Q: The starting design is a 64-residue minibinder against a nuclear transport factor 2 family protein from Micromonospora.

Target: MTTENKSIVGRALAGLVDTGDVDTLASFLSEDFTHHRADSSTSTKAQWLAAVRAALGPTAGMRVDILHLLADGDHVVVHSRRRLPDAGPEIVVVDVLRIADGFIAEVWEIIEPAGQAAANGAWWAAAA

Starting design: MSYDERAEALYEQARRRLEEAKARGETDGLSDEALFVRLAYRVAQEAGEFDLLFDVLALWGARQ

This is the structural model for those sequences.
Amino acid sequence: MTTENKSIVGRALAGLVDTGDVDTLASFLSEDFTHHRADSSTSTKAQWLAAVRAALGPTAGMRVDILHLLADGDHVVVHSRRRLPDAGPEIVVVDVLRIADGFIAEVWEIIEPAGQAAANGAWWAAAA
Amino acid sequence: MSYDERAEALYEQARRRLEEAKARGETDGLSDEALFVRLAYRVAQEAGEFDLLFDVLALWGARQ
């Protein structure tokens, strides 16, 4: 189960990154798929796929380096760094995915800038 | 503001910076799209709303 769940997620991500094939990505998602953002807002399957399709241009050539691919029970965690070409922006992404009946049913996604990690530290820092 | 309104506001900020950079000739040879992506990244980070970046890029893609 955990090996199969990691394979499902790995194939879904690779298909999108390597080909930009949103229809193939859609085939990995359950009909009731929900995408959760860090602020707890959500997108339906249709809304999220429309956003992915619209973003193919501005994210063209993005490289994804998977740092960790972990599974426990029905959940998979992908920790990656993603970089755009030509000295483009770099981000760190953590995706937590729930698998149900061989489909990706939910994703919780965290996206952070890679280039200014010190700015994120202000939360813990003493007031300047 | 709603999620959609916040994404729209960041989009417009990045788009305005793009227009200003083009008017000043400060594009570093980048296409409009490549420059917009860099400006959207900066705007989202400065606003403390980096979780909106993907949606800002999707707005750009949908409007081209």
């Amino acid at each position: 189960m955990t090996t199969e769940n990691k394979s499902i997620v790995g194939r879904a991500l690779a298909g999108l990154v390597d080909t930009g094939d949103v229809d193939t990505l859609a085939s990995f998602l359950s009909e009731d798929f929900t995408h959760h953002r860090a602020d707890s807002s959500t997108s339906t399957k249709a809304q999220w796929l429309a956003a992915v399709r619209a973003a193919l241009g501005p994210t063209a050539g993005m490289r994804v380096d998977i740092l960790h691919l972990l599974a426990d029970g029905d959940h998979v965690v992908v920790h990656s760094r993603r970089r755009l070409p030509d000295a483009g922006p770099e981000i760190v992404v953590v995706d937590v995915l729930r698998i149900a009946d061989g489909f990706i049913a939910e994703v919780w996604e965290i996206i952070e800038p890679a280039g200014q990690a010190a700015a994120n530290g202000a939360w813990w820092a003493a007031a300047a | 503001m709603s999620y959609d309104e916040r994404a729209e506001a960041l989009y417009e900020q990045a788009r305005r910076r793009l227009e200003e950079a083009k008017a000043r000739g400060e594009t570093d040879g980048l296409s409009d799209e490549a420059l917009f992506v860099r400006l959207a990244y900066r705007v989202a980070q400065e606003a403390g709303e980096f979780d909106l970046l993907f949606d800002v890029l999707a707005l750009w893609g949908a409007r081209q």

How does it sit on the target?

A: Binder helix 2 lies against the target's P58, L84, P89, I91 and P113. Helix 3 meets the target's I91 and I111 and its helical stretch from A51 to P58, while helix 1 reaches the target's R37, D39 and S41. All structures and outcomes here are computed predictions, not laboratory measurements.

Q: The first candidate is F50G, in helix 3, where the phenylalanine rests against the target's I91, I111, E112 and P113. Does it lose or gain affinity?

A: It is predicted to lose affinity. The glycine backbone hydrogen-bonds to the target's Q116, but that probably cannot make up for removing a ring from a largely hydrophobic patch.

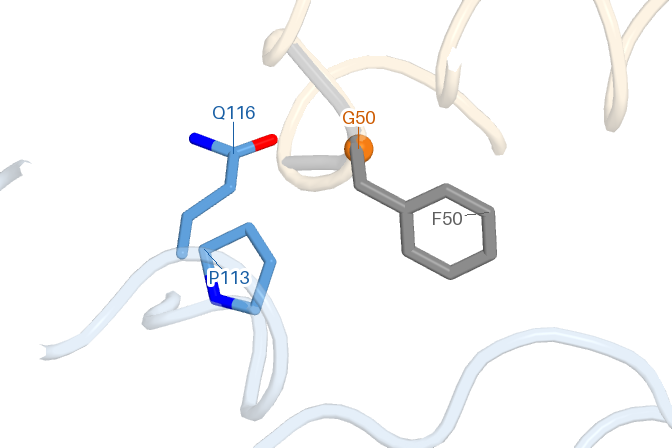
F50G near target P113 and Q116, with the old binder laid onto the new pose, the old side chain gray, the new residue orange and target residues blue. Each close-up shows one of several predicted models, with close polar atoms joined by dashes; the discussion ignores those that don't recur across predictions.

Q: In helix 2, Y41 touches the target's P89, I91 and P113 and hydrogen-bonds to the backbone of its E90 and A114. Is binding diminished in Y41A?

A: Yes, predicted binding is diminished. Alanine reaches only P89, and the binder's R38 and Q45 also give up contacts. A methyl group seems too small to span this surface.

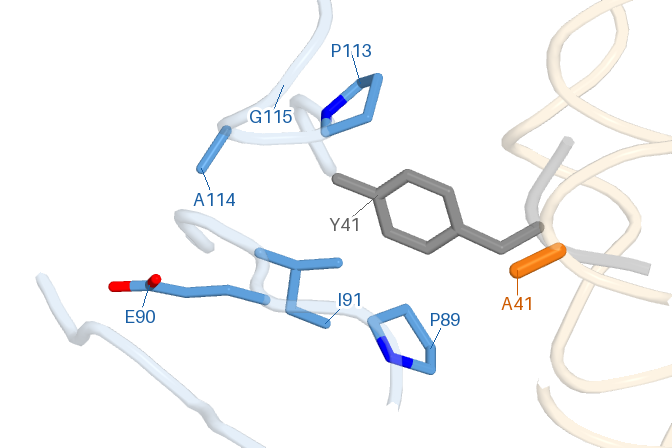
Y41A with target P89, E90, I91, P113 and A114.

Q: The binder's R38, also in helix 2, hydrogen-bonds to the target's backbone at D86 and A87 and leans on its P89. Does R38V strengthen the hold?

A: No, modelled binding gets much weaker. The binder cannot be placed reliably, so its new contacts are unknown. A short, nonpolar valine presumably cannot replace arginine's bonds to that loop.

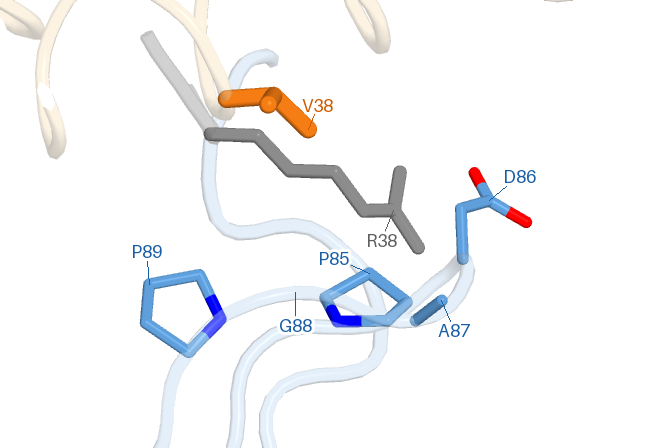
R38V beside the target stretch from P85 to P89.

Q: Further along helix 2, Q45 contacts the target's P113 and Q116, with a hydrogen bond to the latter. How does Q45I bind compared with the running best, still the starting design?

A: It is predicted to bind more tightly and becomes the running best. Isoleucine keeps both neighbours without the hydrogen bond, suggesting that nonpolar packing matters more here. Contacts also shift elsewhere, with the binder's A34 now meeting the target's D86, so the gain may not be wholly local.

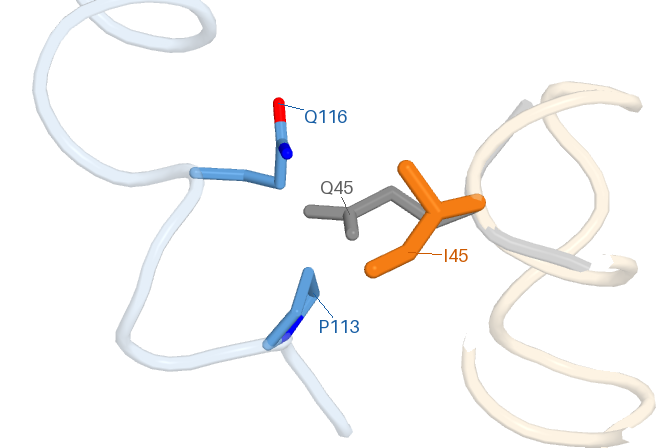
Q45I with target P113 and Q116.

Q: D51, in binder helix 3, sits near the target's D39, which is also negative. Is D51H a favourable change?

A: Yes, it is computed to be favourable, and it joins Q45I in the running best. Histidine lies against D39 and hydrogen-bonds to it, probably turning a repulsion into an attraction.

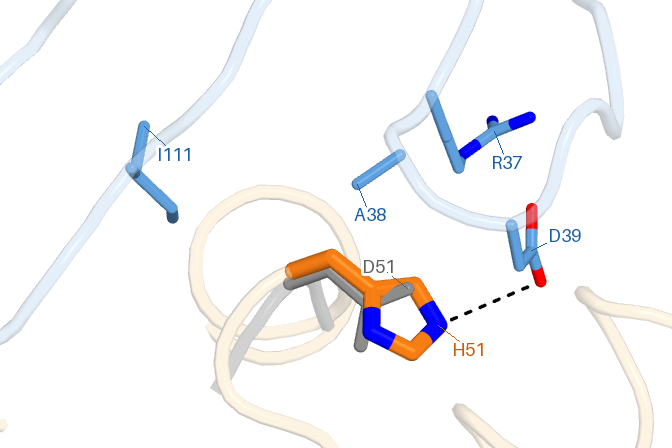
D51H with target R37, A38, D39 and I111.

Q: The binder's F50 still covers the target's I91, I111, E112 and P113. Is F50Y worse at binding than the running best?

A: Yes, far worse in the prediction. Tyrosine keeps I111 and P113 and hydrogen-bonds to the target's N120, but leaves I91 and E112. Accommodating the hydroxyl may pull the ring off its hydrophobic seat.

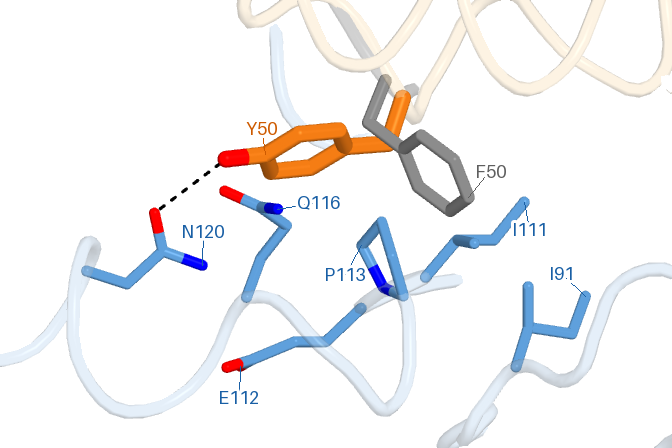
F50Y with target I91, I111, E112, P113 and N120.

Q: Y41E/D55E changes the tyrosine over the target's P89, I91 and P113, and the helix 3 aspartate that forms a salt bridge with the target's R37. Is affinity gained or lost?

A: A large loss is predicted. The binder's E41 touches only P89, while its E55 loses the salt bridge and merely grazes the target's A51. A charge on a nonpolar patch and the broken pairing could both contribute.

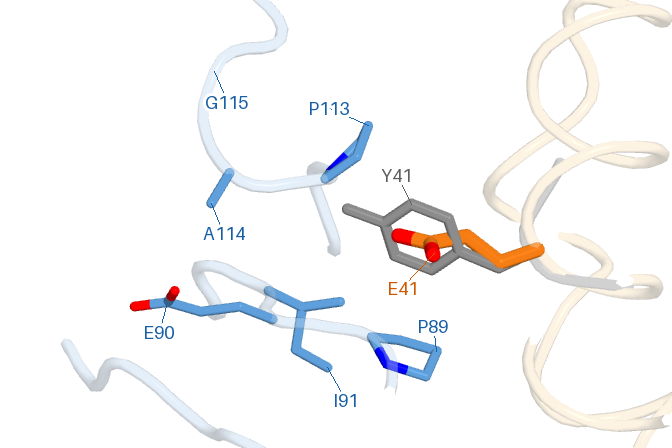
Y41E with target P89, E90, I91 and P113.

Q: What do the residues changed in R42E/F54W touch, and is binding diminished in that candidate?

A: In the running best, neither R42 in helix 2 nor F54 in helix 3 has a consistent target contact. Predicted binding is enhanced, and both mutations are carried forward. Tryptophan nestles among the target's M62, L84, I91 and I111 and hydrogen-bonds to its E109, while the binder's E42 finds no stable partner. The larger ring filling a hydrophobic pocket is the likely explanation, though neither mutation is tested alone.

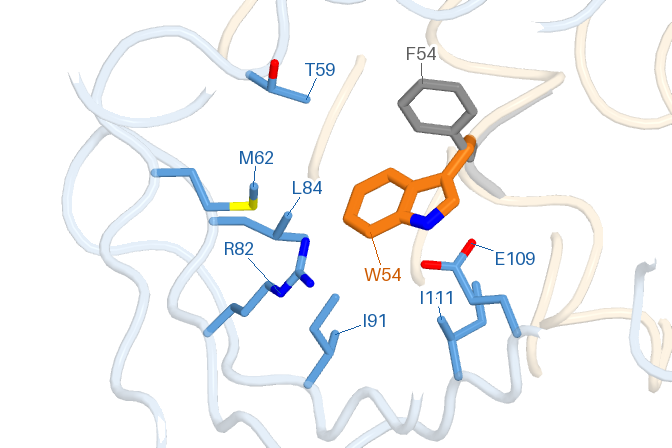
F54W with target M62, L84, I91, E109 and I111.

Q: The binder's Y41 now lies across the target's L84, P89, I91 and P113, without its earlier hydrogen bonds. Does Y41K strengthen binding?

A: No, binding is expected to get far weaker, and no trustworthy arrangement of the complex emerges. A flexible, charged lysine is probably a poor substitute for a flat ring on these nonpolar residues.

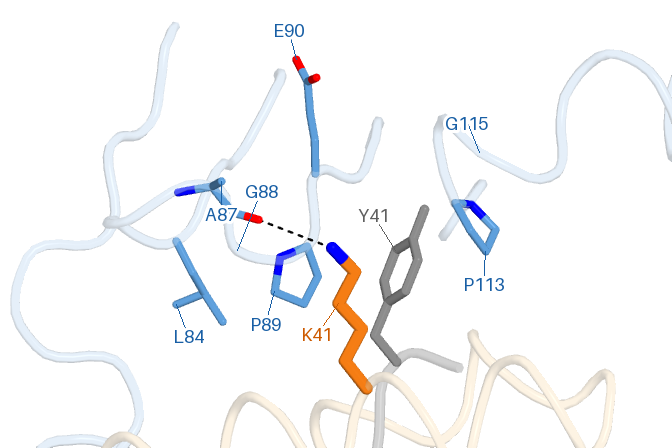
Y41K with target L84, P89, E90 and P113.

Q: F50Y/H51W alters the ring on the target's I91, I111, E112 and P113, plus the histidine bonded to its D39. How does this compare with the running best?

A: It is modelled to bind more weakly. Tyrosine again trades I91 and E112 for a bond to the target's N120. Tryptophan keeps the D39 hydrogen bond and spreads over the target's R37 and A38, while the binder's R6 loses its salt bridge to D39. F50Y is the likelier culprit, given its earlier result alone.

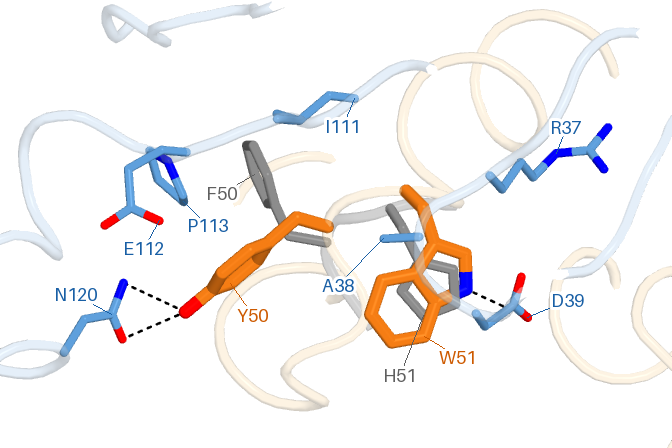
F50Y/H51W with target R37, D39, I111, P113 and N120.

Q: W54F/D55S replaces the tryptophan in the pocket by the target's E109 and the aspartate paired with its R37. Is it worse at binding?

A: Yes, it is predicted to be worse. Phenylalanine touches the target's T59, I91 and I111 but misses M62, L84 and E109, and serine makes no lasting contact. This fits a useful role for tryptophan, although the lost salt bridge may also count.

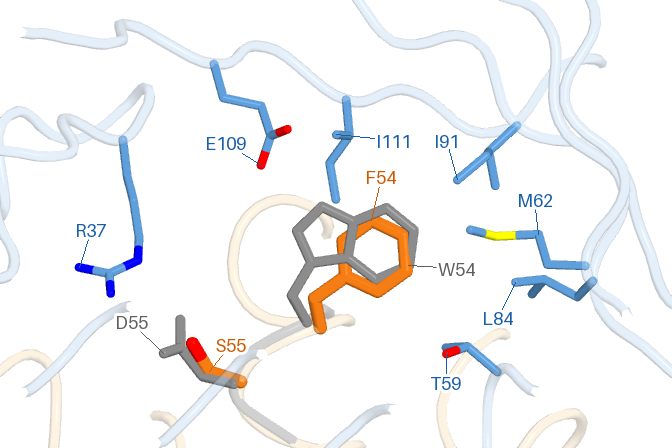
W54F/D55S with target R37, T59, M62, L84, I91, E109 and I111.

Q: In helix 1, R6 forms a salt bridge with the target's D39. Does R6H lose or gain affinity?

A: Neither: computed affinity is about the same, and R6 stays. The new histidine has no steady partner, so the bridge appears dispensable, perhaps because the binder's H51 already engages D39.

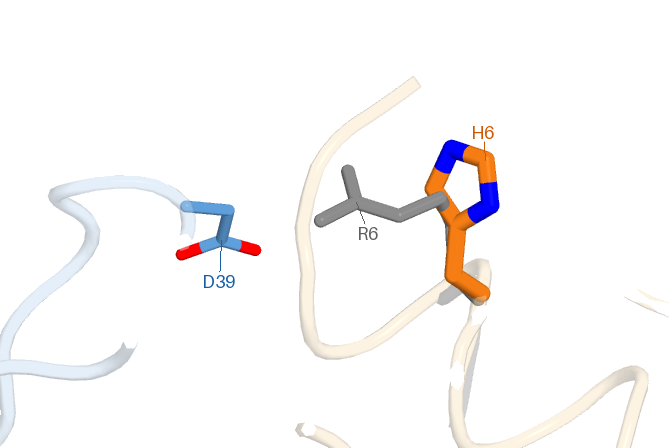
R6H with target D39.

Q: H51D puts aspartate back in place of the histidine that hydrogen-bonds to the target's D39. Is binding diminished?

A: Yes, the prediction has it diminished. Aspartate only brushes the target's A38, D39 and I111. This reversal supports the idea that D39 prefers a hydrogen-bonding partner to another acid.

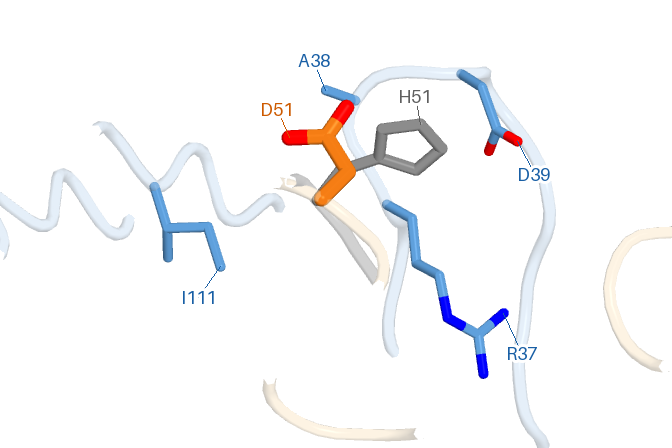
H51D with target R37, A38, D39 and I111.

Q: The binder's R38 holds the target's backbone at D86 and A87, and L57 in helix 3 rests on the target's P58. Does R38F/L57A strengthen the grip?

A: No, predicted binding gets weaker. Phenylalanine settles on the target's P89 but cannot hydrogen-bond to the loop, and alanine still meets P58 with a smaller side chain. Either change could explain the loss.

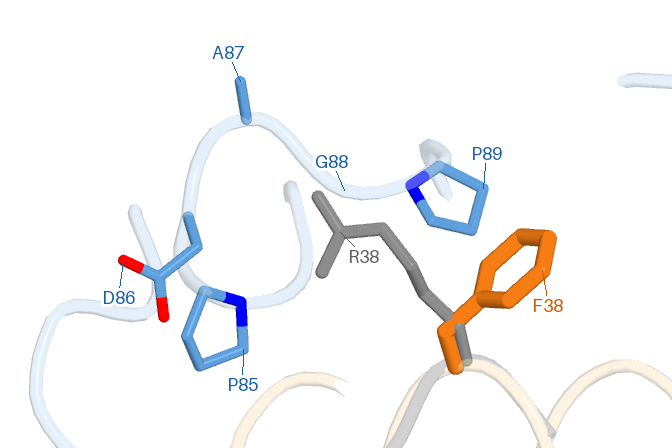
R38F beside target D86, A87 and P89.

Q: Y41S/I45T changes the ring on the target's L84, P89, I91 and P113 and the isoleucine on its P113 and Q116. How does this candidate bind?

A: Far more weakly than the running best, according to the prediction. Serine retains only P89 and threonine only Q116. These smaller, polar residues both let go of P113, probably leaving the nonpolar surface poorly covered.

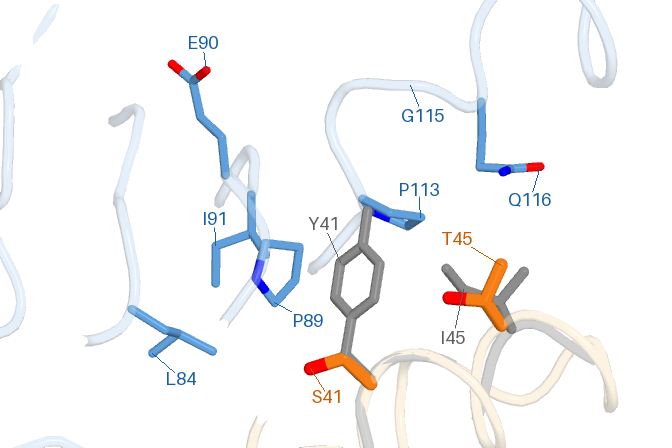
Y41S/I45T with target L84, P89, I91, P113 and Q116.

Q: Y41H replaces that same tyrosine on the target's L84, P89, I91 and P113. Is it favourable?

A: It is predicted to be about neutral, so tyrosine stays. Histidine keeps L84 and P89, though not I91 or P113. Since the candidates with alanine, glutamate, lysine or serine here all fare worse, a flat ring may be the important feature.

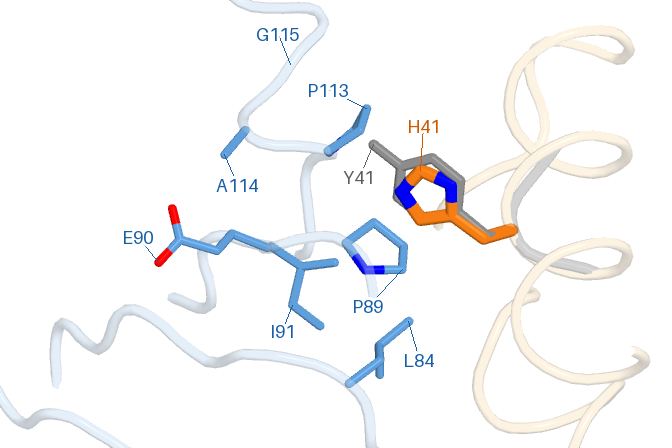
Y41H with target L84, P89, I91 and P113.

Q: The binder's I45 sits on the target's P113 and Q116, while G61 in helix 3 just skims the target's A54 and P58. Is I45L/G61W worse at binding?

A: Yes, it is computed to be far worse. Leucine keeps the same partners and tryptophan lies on the target's A54, G57 and P58, while the binder's E33 loses G57. These contacts do not explain so large a drop, and neither mutation can be singled out.

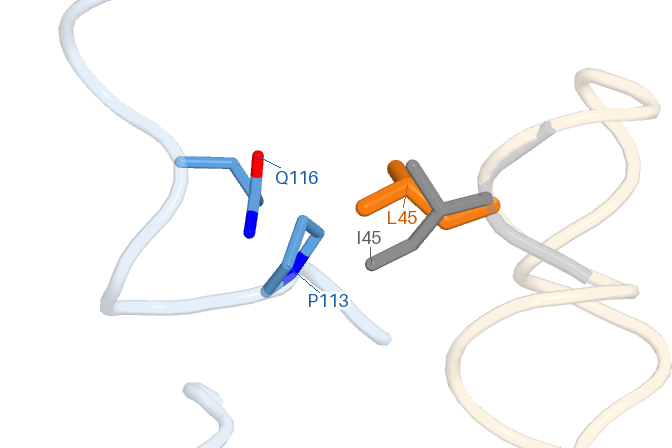
I45L with target P113 and Q116.

Q: L57N changes the helix 3 leucine that rests on the target's P58. Does affinity rise or fall?

A: Predicted affinity falls sharply. Asparagine still touches P58, while the binder's A34 slips away from the target's D86. A polar amide probably suits the proline ring less well than leucine does, though the contacts alone do not account for the size of the loss.

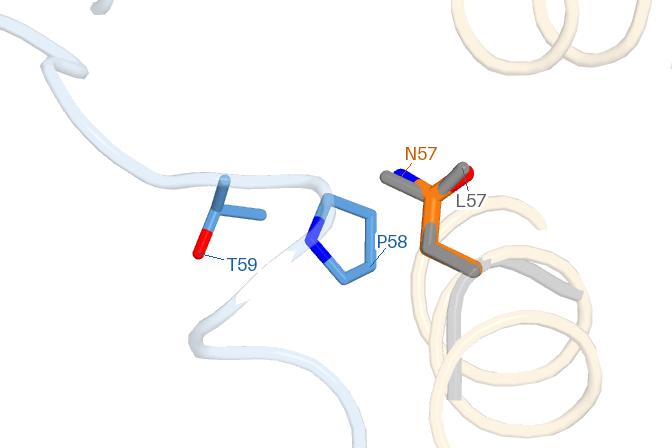
L57N with target P58 and T59.

Q: Which design is best overall?

A: The one carrying R42E/Q45I/D51H/F54W. It is predicted to bind far better than the start, with a confidently modelled interface.

Final design: MSYDERAEALYEQARRRLEEAKARGETDGLSDEALFVRLAYEVAIEAGEFHLLWDVLALWGARQ

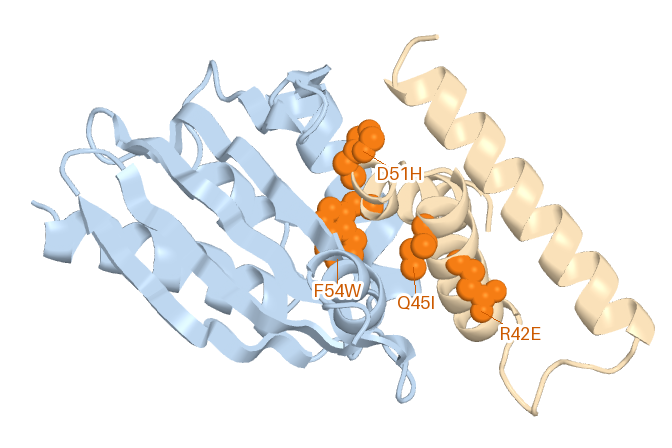
The whole final complex, with the target pale blue, the binder pale orange and the side chains changed by R42E/Q45I/D51H/F54W as orange spheres.

Q: What does this target want from a binder?

A: The predictions favor rings and nonpolar side chains over the target's L84, P89, I91, I111 and P113. On the binder, that means phenylalanine at 50, tyrosine or histidine at 41, and isoleucine at 45. It probably also means tryptophan at 54, which reaches the target's M62 and E109, although its benefit is not separated from that of R42E.

Around this core, they favor arginine at 38 for the backbone of the target's D86 and A87, histidine at 51 for its D39, and leucine at 57 for its P58. The binder's D55 pairs with the target's R37 and seems worth keeping, though it is never changed alone, whereas position 6 tolerates losing its salt bridge.

They disfavor an acid at 51, small or charged residues at 41, glycine or tyrosine at 50, valine at 38, asparagine at 57, and the I45L/G61W pair. A new hydrogen bond or extra contact is no guarantee of better predicted binding, especially when it costs hydrophobic packing.